User: The target is a Cro/C1-type helix-turn-helix domain protein from unclassified Caudoviricetes.

Target sequence: MKSNKMNIPVSINVCCAKHGKSKKEFAEFLGIKSQTLSNWLGGRTKPNIFQLEMMAAFFEMTIDEFIKIGA

Starting nanobody sequence: QVKLQESGGGLVQPGGSLRLSCASSVPLSSFFILGWYRQAPGKQRELVAGINRDGRTLYADSVKGRFTISRDDAKNTVFLQMNSLTTEDTAVYYCNAKSLRPSALPQYWGQGTQVTVSS

Predicted complex (target, then binder):
């Protein structure tokens, strides 16, 4: 099945694992509470584009590269 | 060697204003995101405001409409204009810069400046 949809929770989980970063380190870099991260990972809320820029930077990649990991 | 130096903190009455400055030892264009964080006693450090290289801004909901982040690339300085301050804004405010390129640290912090809102 071909899909162009983003899956940000998967991108976050895969990138944290690949780069040896804890969810705590990730949340601290973004300046968010653990509840906010939990809500994103559970699909209850979505990060905005500025927050996606910060995520991609934490993992030292472009937004496009970051999004494709979860696709 | 990247250095960030904050100034402008102090004591102010509720309803008052303060303007924080953060001087960078390198051009601001070296960073993809610049921002201000704050930490109140007993709480986690939280993002207050951010600005990217394109001038796009982000604000915490608690400060939206009252605080304005700006940058002056010619002076290598980031500002936080804080208006309509309340006691809930009392915290140490930290300047932060995030880099796209690998270094010993993916981000840089200033030393912090205390803001105290009290009658």
């Amino acid at each position: 099945m071909k899909s162009n949809k983003m899956n940000i929770p998967v991108s976050i989980n895969v990138c944290c694992a690949k780069h040896g970063k804890s969810k705590k380190e990730f949340a601290e870099f973004l300046g968010i509470k653990s509840q906010t991260l939990s809500n994103w990972l559970g699909g209850r809320t979505k990060p905005n584009i500025f927050q996606l820029e910060m995520m991609a930077a934490f993992f030292e990649m472009t937004i496009d590269e970051f999004i494709k990991i979860g696709a | 060697q990247v250095k960030l130096q904050e100034s402008g903190g102090g004591l102010v009455q509720p309803g008052g204003s303060l303007r924080l400055s953060c001087a960078s030892s390198v051009p601001l264009s070296s960073f993809f995101i610049l921002g201000w964080y704050r930490q109140a006693p007993g709480k986690q450090r939280e993002l207050v405001a951010g600005i990217n290289r394109d001038g796009r801004t982000l604000y915490a909901d608690s400060v939206k409409g009252r605080f304005t982040i700006s940058r002056d690339d010619a002076k290598n300085t980031v500002f936080l204009q804080m208006n309509s301050l309340t006691t809930e804004d009392t915290a140490v405010y930290y300047c932060n810069a995030k880099s796209l390129r690998p270094s010993a640290l993916p981000q840089y912090w200033g030393q912090g400046t205390q803001v105290t809102v009290s009658s």

Expert: All structures and changes in binding here are computed predictions, with no measurement to confirm them.

User: Numbering each chain sequentially, binder I33 in CDR1 rests against target F50 and M54. Would the I33L mutant bind better or worse than the starting design?

Expert: Worse, by prediction, and it has no reliable placement on the target. Leucine is just as hydrophobic but branches farther from the backbone, so shape probably matters here. The start remains the working design.

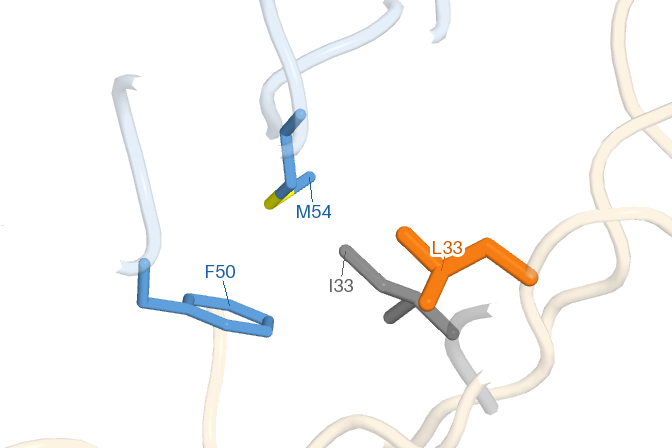
I33L beside target F50 and M54, with the old side chain gray, the new one orange and target residues blue. Here and below, any dashes link polar atoms that lie close in one sampled model; a bond that most other predictions lack is treated as absent in the text.

User: Binder I51 in CDR2 only grazes target F50. I claim I51V is a better binder than the working design. Agree or disagree?

Expert: Disagree; it's predicted to be about equal and is not kept. Valine grazes F50 too, so the missing methyl group apparently contributes little.

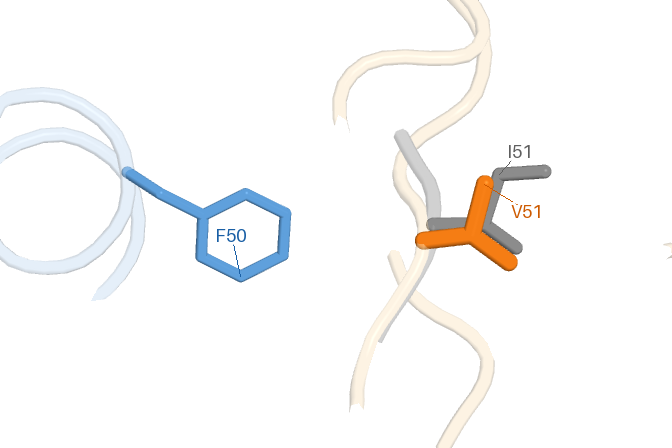
I51V near target F50.

User: Binder N52 touches target F50 and hydrogen-bonds to E53, binder R56 forms a salt bridge with E53, and binder L100 meets target A57. Does N52S+R56N+L100Y weaken or strengthen binding?

Expert: Neither; predicted binding is steady, and the working design stays. S52 and Y100 keep the old contacts, while N56 touches and hydrogen-bonds to E53. Binder D54 now lies near the like-charged E53, and binder L47 loses its backbone hydrogen bond to target G31. Gains and losses may cancel.

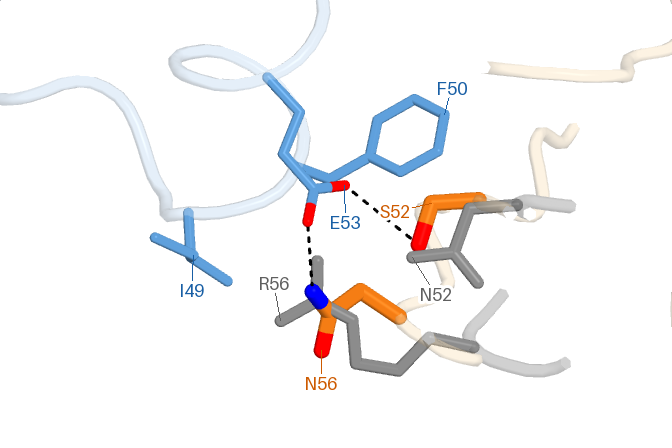
R56N and N52S with target I49, F50 and E53.

User: Binder F32 and L100 both lean on target A57. Rate F32V+L100W: helps, hurts, or neutral?

Expert: Hurts, in the prediction, which finds no convincing complex. Shrinking one side chain and enlarging the other may spoil the fit against this helix, but their effects can't be separated. Both are dropped.

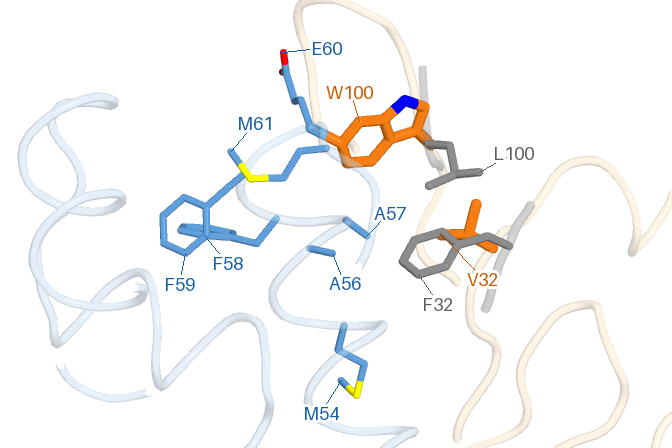
L100W and F32V with the target segment around A57.

User: Binder G50 in CDR2 just brushes target F50. Would G50A bind better or worse than the working design?

Expert: Neither; it's modelled as about the same, so glycine stays. The new methyl group sits against F50, but binder Y37 loses contact with target G31, and binder K98 loses its hydrogen bond to the target F29 backbone. That may offset the gain.

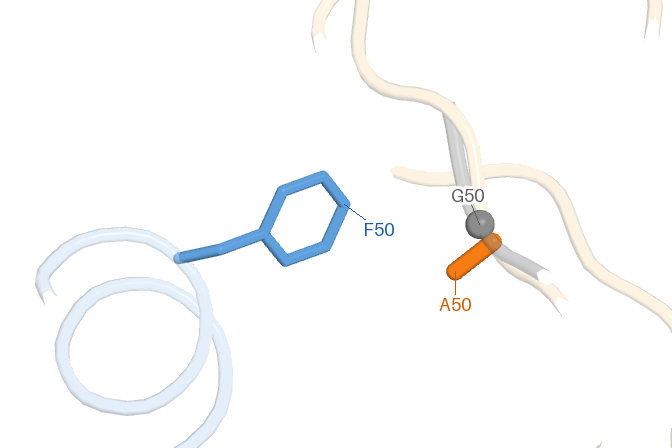
G50A next to target F50.

User: Binder I33 contacts target F50 and M54, R56 pairs with target E53, and L100 touches target A57. I claim I33V+R56K+L100I binds better. Agree or disagree?

Expert: Disagree; it's predicted to bind worse and is discarded. Each mutation preserves the general chemistry while changing shape or reach, yet together they leave no dependable binding arrangement. No single one can be blamed.

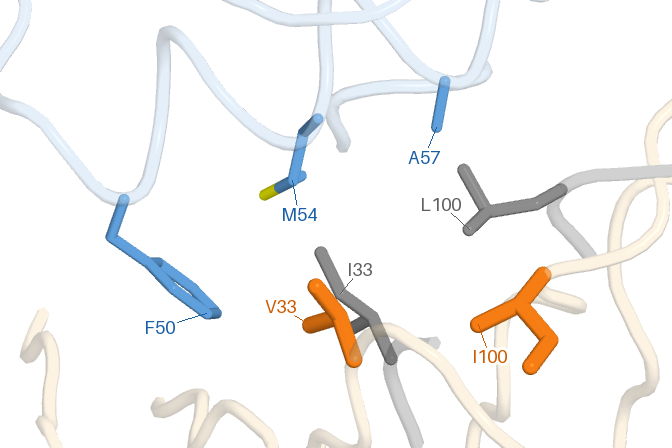
I33V and L100I with target F50, M54 and A57.

User: Back at binder G50, with its faint contact to target F50, does G50Q weaken or strengthen binding?

Expert: It weakens predicted binding and is not kept. The nanobody's position becomes uncertain, plausibly because a space that accepts alanine can't hold a long polar side chain beside the aromatic ring.

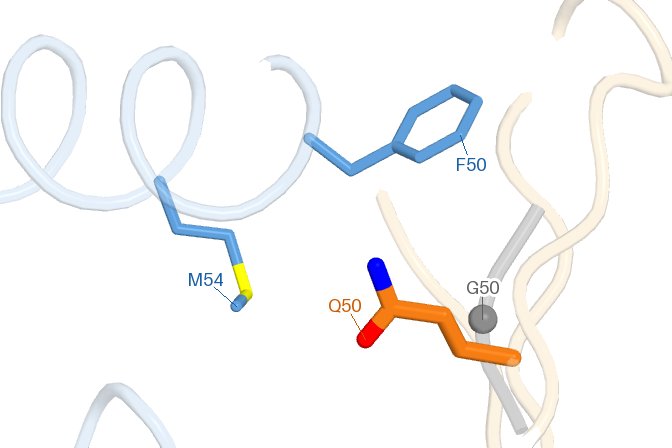
G50Q with target F50 and M54.

User: Binder N52 lies against target F50 and hydrogen-bonds to E53. Does N52Y help, hurt, or come out neutral?

Expert: It's expected to hurt, so N52 stays. No clear docking emerges. Since serine can keep both contacts, this position seems to suit a small polar residue, and tyrosine is probably too bulky.

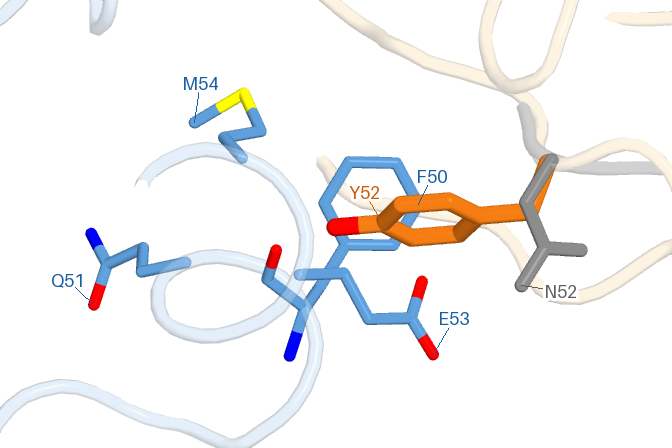
N52Y laid onto the working design's pose, with target F50, Q51, E53 and M54.

User: Binder L100 in CDR3 sits against target A57. Would L100K bind better or worse?

Expert: About the same, as computed, and leucine stays. K100 makes no lasting target contact, while binder R56 gains one with target F50. Leucine's contact with A57 appears dispensable, or else easily compensated.

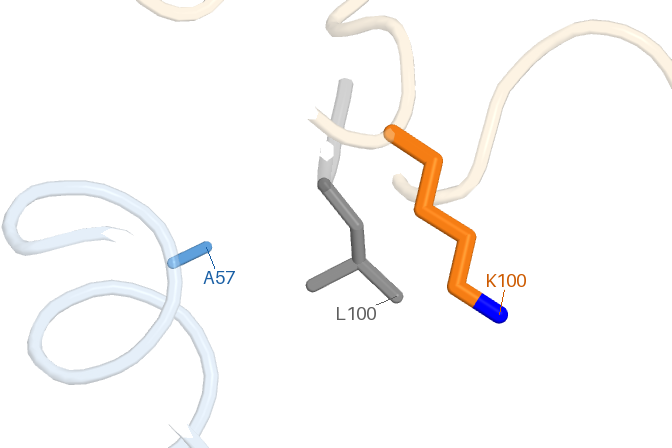
L100K with target A57.

User: Binder F32 touches target A57, G50 skims target F50, and R56 pairs with target E53. I claim F32R+G50I+R56K is a better binder. Agree or disagree?

Expert: Disagree; the prediction is worse, with no trustworthy complex, and the mutant is set aside. Isoleucine may crowd F50, as suspected for glutamine, though either of the other mutations could contribute.

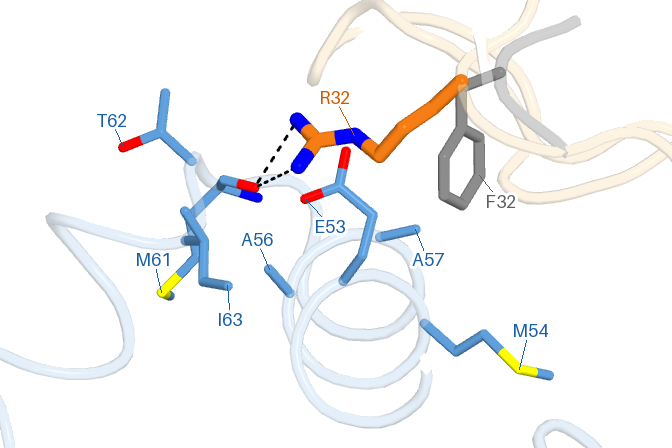
F32R with nearby target residues, including E53, M54 and A57.

User: Binder K98 lies on target F29 and hydrogen-bonds to its backbone, while G50 and R56 meet target F50 and E53 as before. Does G50D+R56K+K98R weaken or strengthen binding?

Expert: It weakens modelled binding and is dropped. Burying aspartate's charge beside F50 could be costly, but with three mutations and no settled structure, that is only a guess.

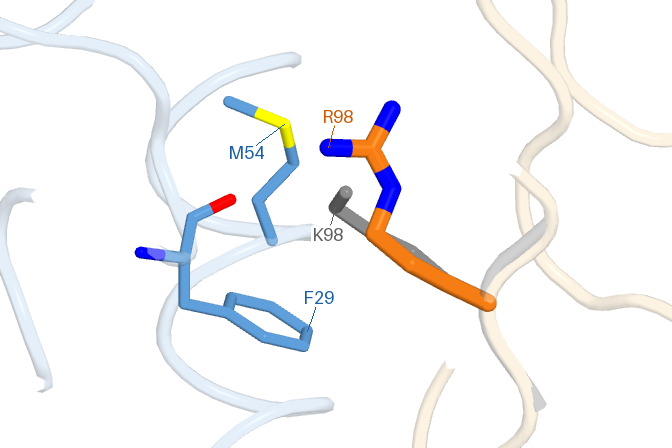
K98R laid onto the working design's pose, with target F29 and M54.

User: Binder I33 contacts target F50 and M54, binder D54 has no stable partner, and binder L58 rests on F50. Rate I33V+D54R+L58N: helps, hurts, or neutral?

Expert: Helps, by prediction, and this becomes the working design. V33 and N58 both touch F50, and N58 adds a hydrogen bond to target N48. Binder R56 now lies against target I49 and F50, while binder K98 gains target M54 and loses its hydrogen bond to F29. R54 has no steady contact, though removing a negative charge near target E53 may be useful. This mutant alone can't apportion the credit.

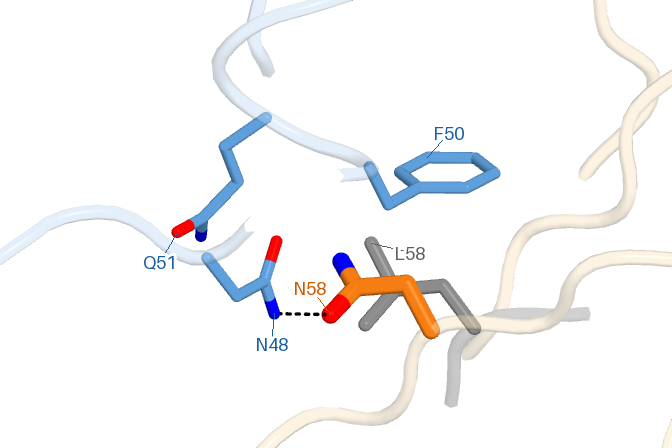
L58N with target N48, F50 and Q51.

User: Binder N58 now hydrogen-bonds to target N48 and touches F50. Would the reversal N58L bind better or worse than the working design?

Expert: Worse, as predicted binding goes, so N58 stays. The complex is no longer well defined. Leucine is similar in size but lacks the amide, which suggests that the hydrogen bond to N48 matters in this background.

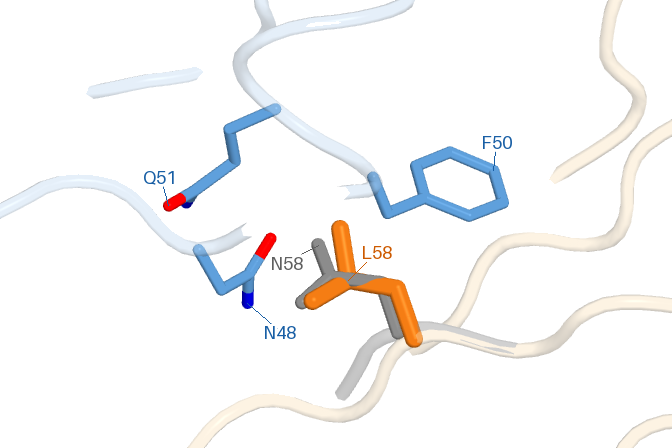
N58L with target N48, F50 and Q51.

User: Binder R56 lies along target I49, F50 and E53, forming a salt bridge with the last. I claim R56L binds better. Agree or disagree?

Expert: Agree, it's predicted to bind better and is carried forward. L56 only skims those residues and can't form the salt bridge, so the contacts don't explain the gain. Perhaps an exposed salt bridge repays little of the cost of immobilizing arginine.

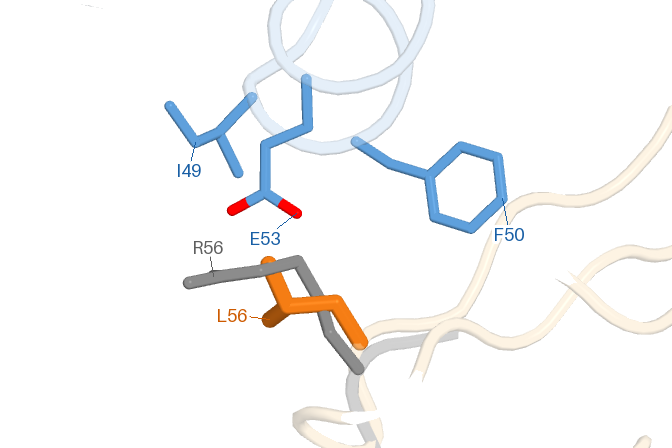
R56L with target I49, F50 and E53.

User: Binder P102 in CDR3 has no consistent target contact. Does P102R weaken or strengthen binding?

Expert: Neither; computed binding holds steady, and proline stays. Arginine finds no partner either, which probably explains the indifference.

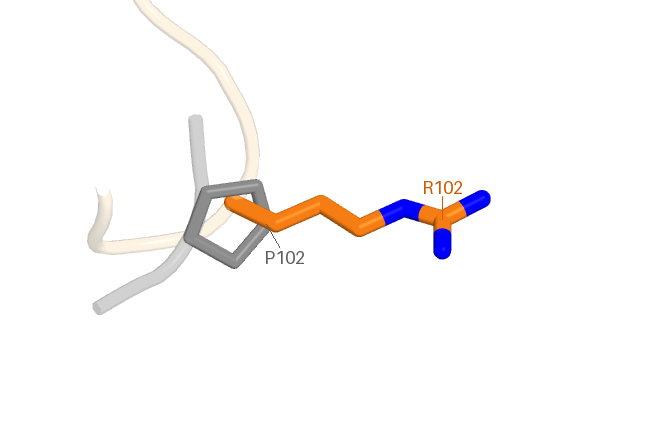
P102R, with no target residue close enough to be drawn.

User: In CDR3, binder S103 lightly touches target E60, and L105 sits against target F29 and F58. Is S103G+L105Y helpful, harmful, or neutral?

Expert: Helpful, in the prediction, and both join the working design. The G103 backbone hydrogen-bonds to E60 and Y105 keeps F29 and F58, although binder K98 loses target M54. Glycine may let the loop approach more closely, and tyrosine may suit its aromatic neighbors, but neither effect is isolated.

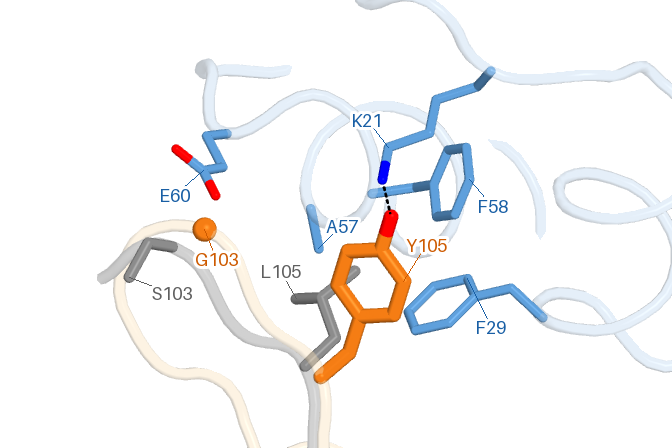
L105Y and S103G with target K21, F29, A57, F58 and E60.

User: Binder P106 makes no regular contact with the target. Would P106D bind better or worse than the working design?

Expert: Better, as modelled, and it is kept. D106 has no steady contact of its own, but the binder's G103 backbone gains a hydrogen bond to target K21. The benefit may be indirect, with the loop settling differently once proline's constraint is gone.

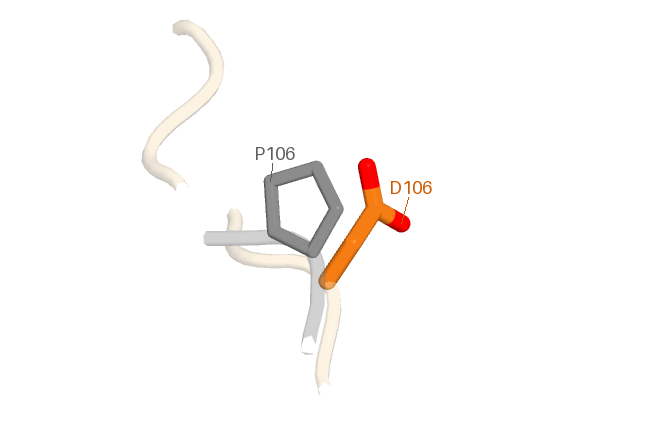
P106D, with no target residue near enough to appear.

User: Binder G50 and I51 both graze target F50, and Y105 rests on target F29 and F58. I claim G50D+I51R+Y105L binds better. Agree or disagree?

Expert: Disagree; it's predicted to bind far worse and is rejected. No credible bound arrangement remains. New charges near F50 and the loss of the tyrosine ring could each contribute.

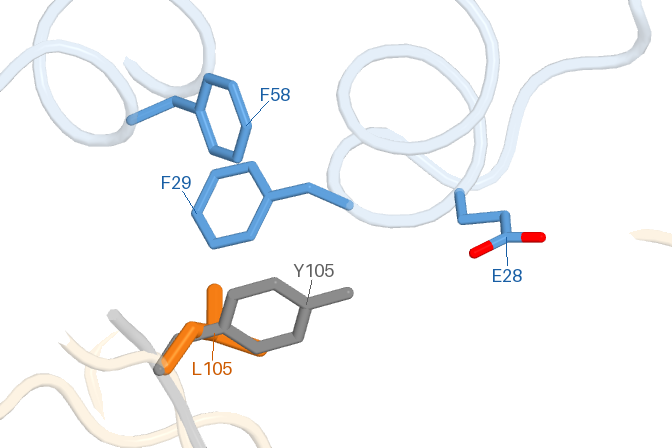
Y105L laid onto the working design's pose, with target E28, F29 and F58.

User: Binder N58 hydrogen-bonds to target N48 and touches F50, while Y105 meets target F29 and F58. Does N58I+Y105L weaken or strengthen binding?

Expert: It greatly weakens predicted binding, so the working design stands. The mutant can't be placed with confidence. Isoleucine can't make asparagine's side-chain hydrogen bond, echoing N58L, though Y105L may share the blame.

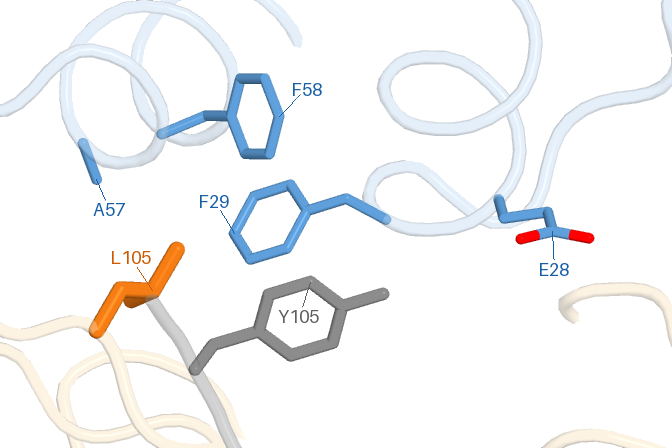
Y105L with target E28, F29, A57 and F58.

User: Which design is best overall?

Expert: The one carrying I33V+D54R+R56L+L58N+S103G+L105Y+P106D. It is predicted to bind far better than the start, with a confidently modelled interface.

Final sequence: QVKLQESGGGLVQPGGSLRLSCASSVPLSSFFVLGWYRQAPGKQRELVAGINRRGLTNYADSVKGRFTISRDDAKNTVFLQMNSLTTEDTAVYYCNAKSLRPGAYDQYWGQGTQVTVSS

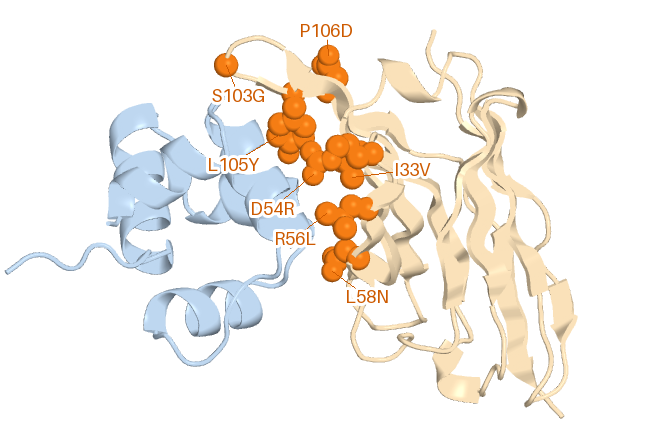
The whole final complex, with the target pale blue, the binder pale orange and side chains that differ from the start as orange spheres.

User: What does this target want from a binder?

Expert: The predictions favor compact side chains around target F50. Binder V33 covers F50 and M54 with a beta-branched hydrophobic group, and L56 settles against target I49 and F50 in the final model. Small polar residues combine packing with hydrogen bonds: binder N52 to target E53, and binder N58 to target N48, the latter supported by its reversal. Binder R54 also forms a salt bridge with E53 in the final model, though it is never tested alone.

A second patch centers on target F29, which binder F32, K98, L100 and Y105 all touch. Here the predictions favor an aromatic residue at 105, also reaching target F58, together with glycine at 103, whose backbone bonds to target K21 and E60. They prefer aspartate to proline at 106. The binder's framework residues Y37 and L47 rest on target G31.

They argue against leucine at binder position 33, a bulky ring at 52, and an aliphatic replacement for N58. At binder position 50, they favor staying with glycine or alanine, since every mutant with a larger side chain there is predicted to bind worse.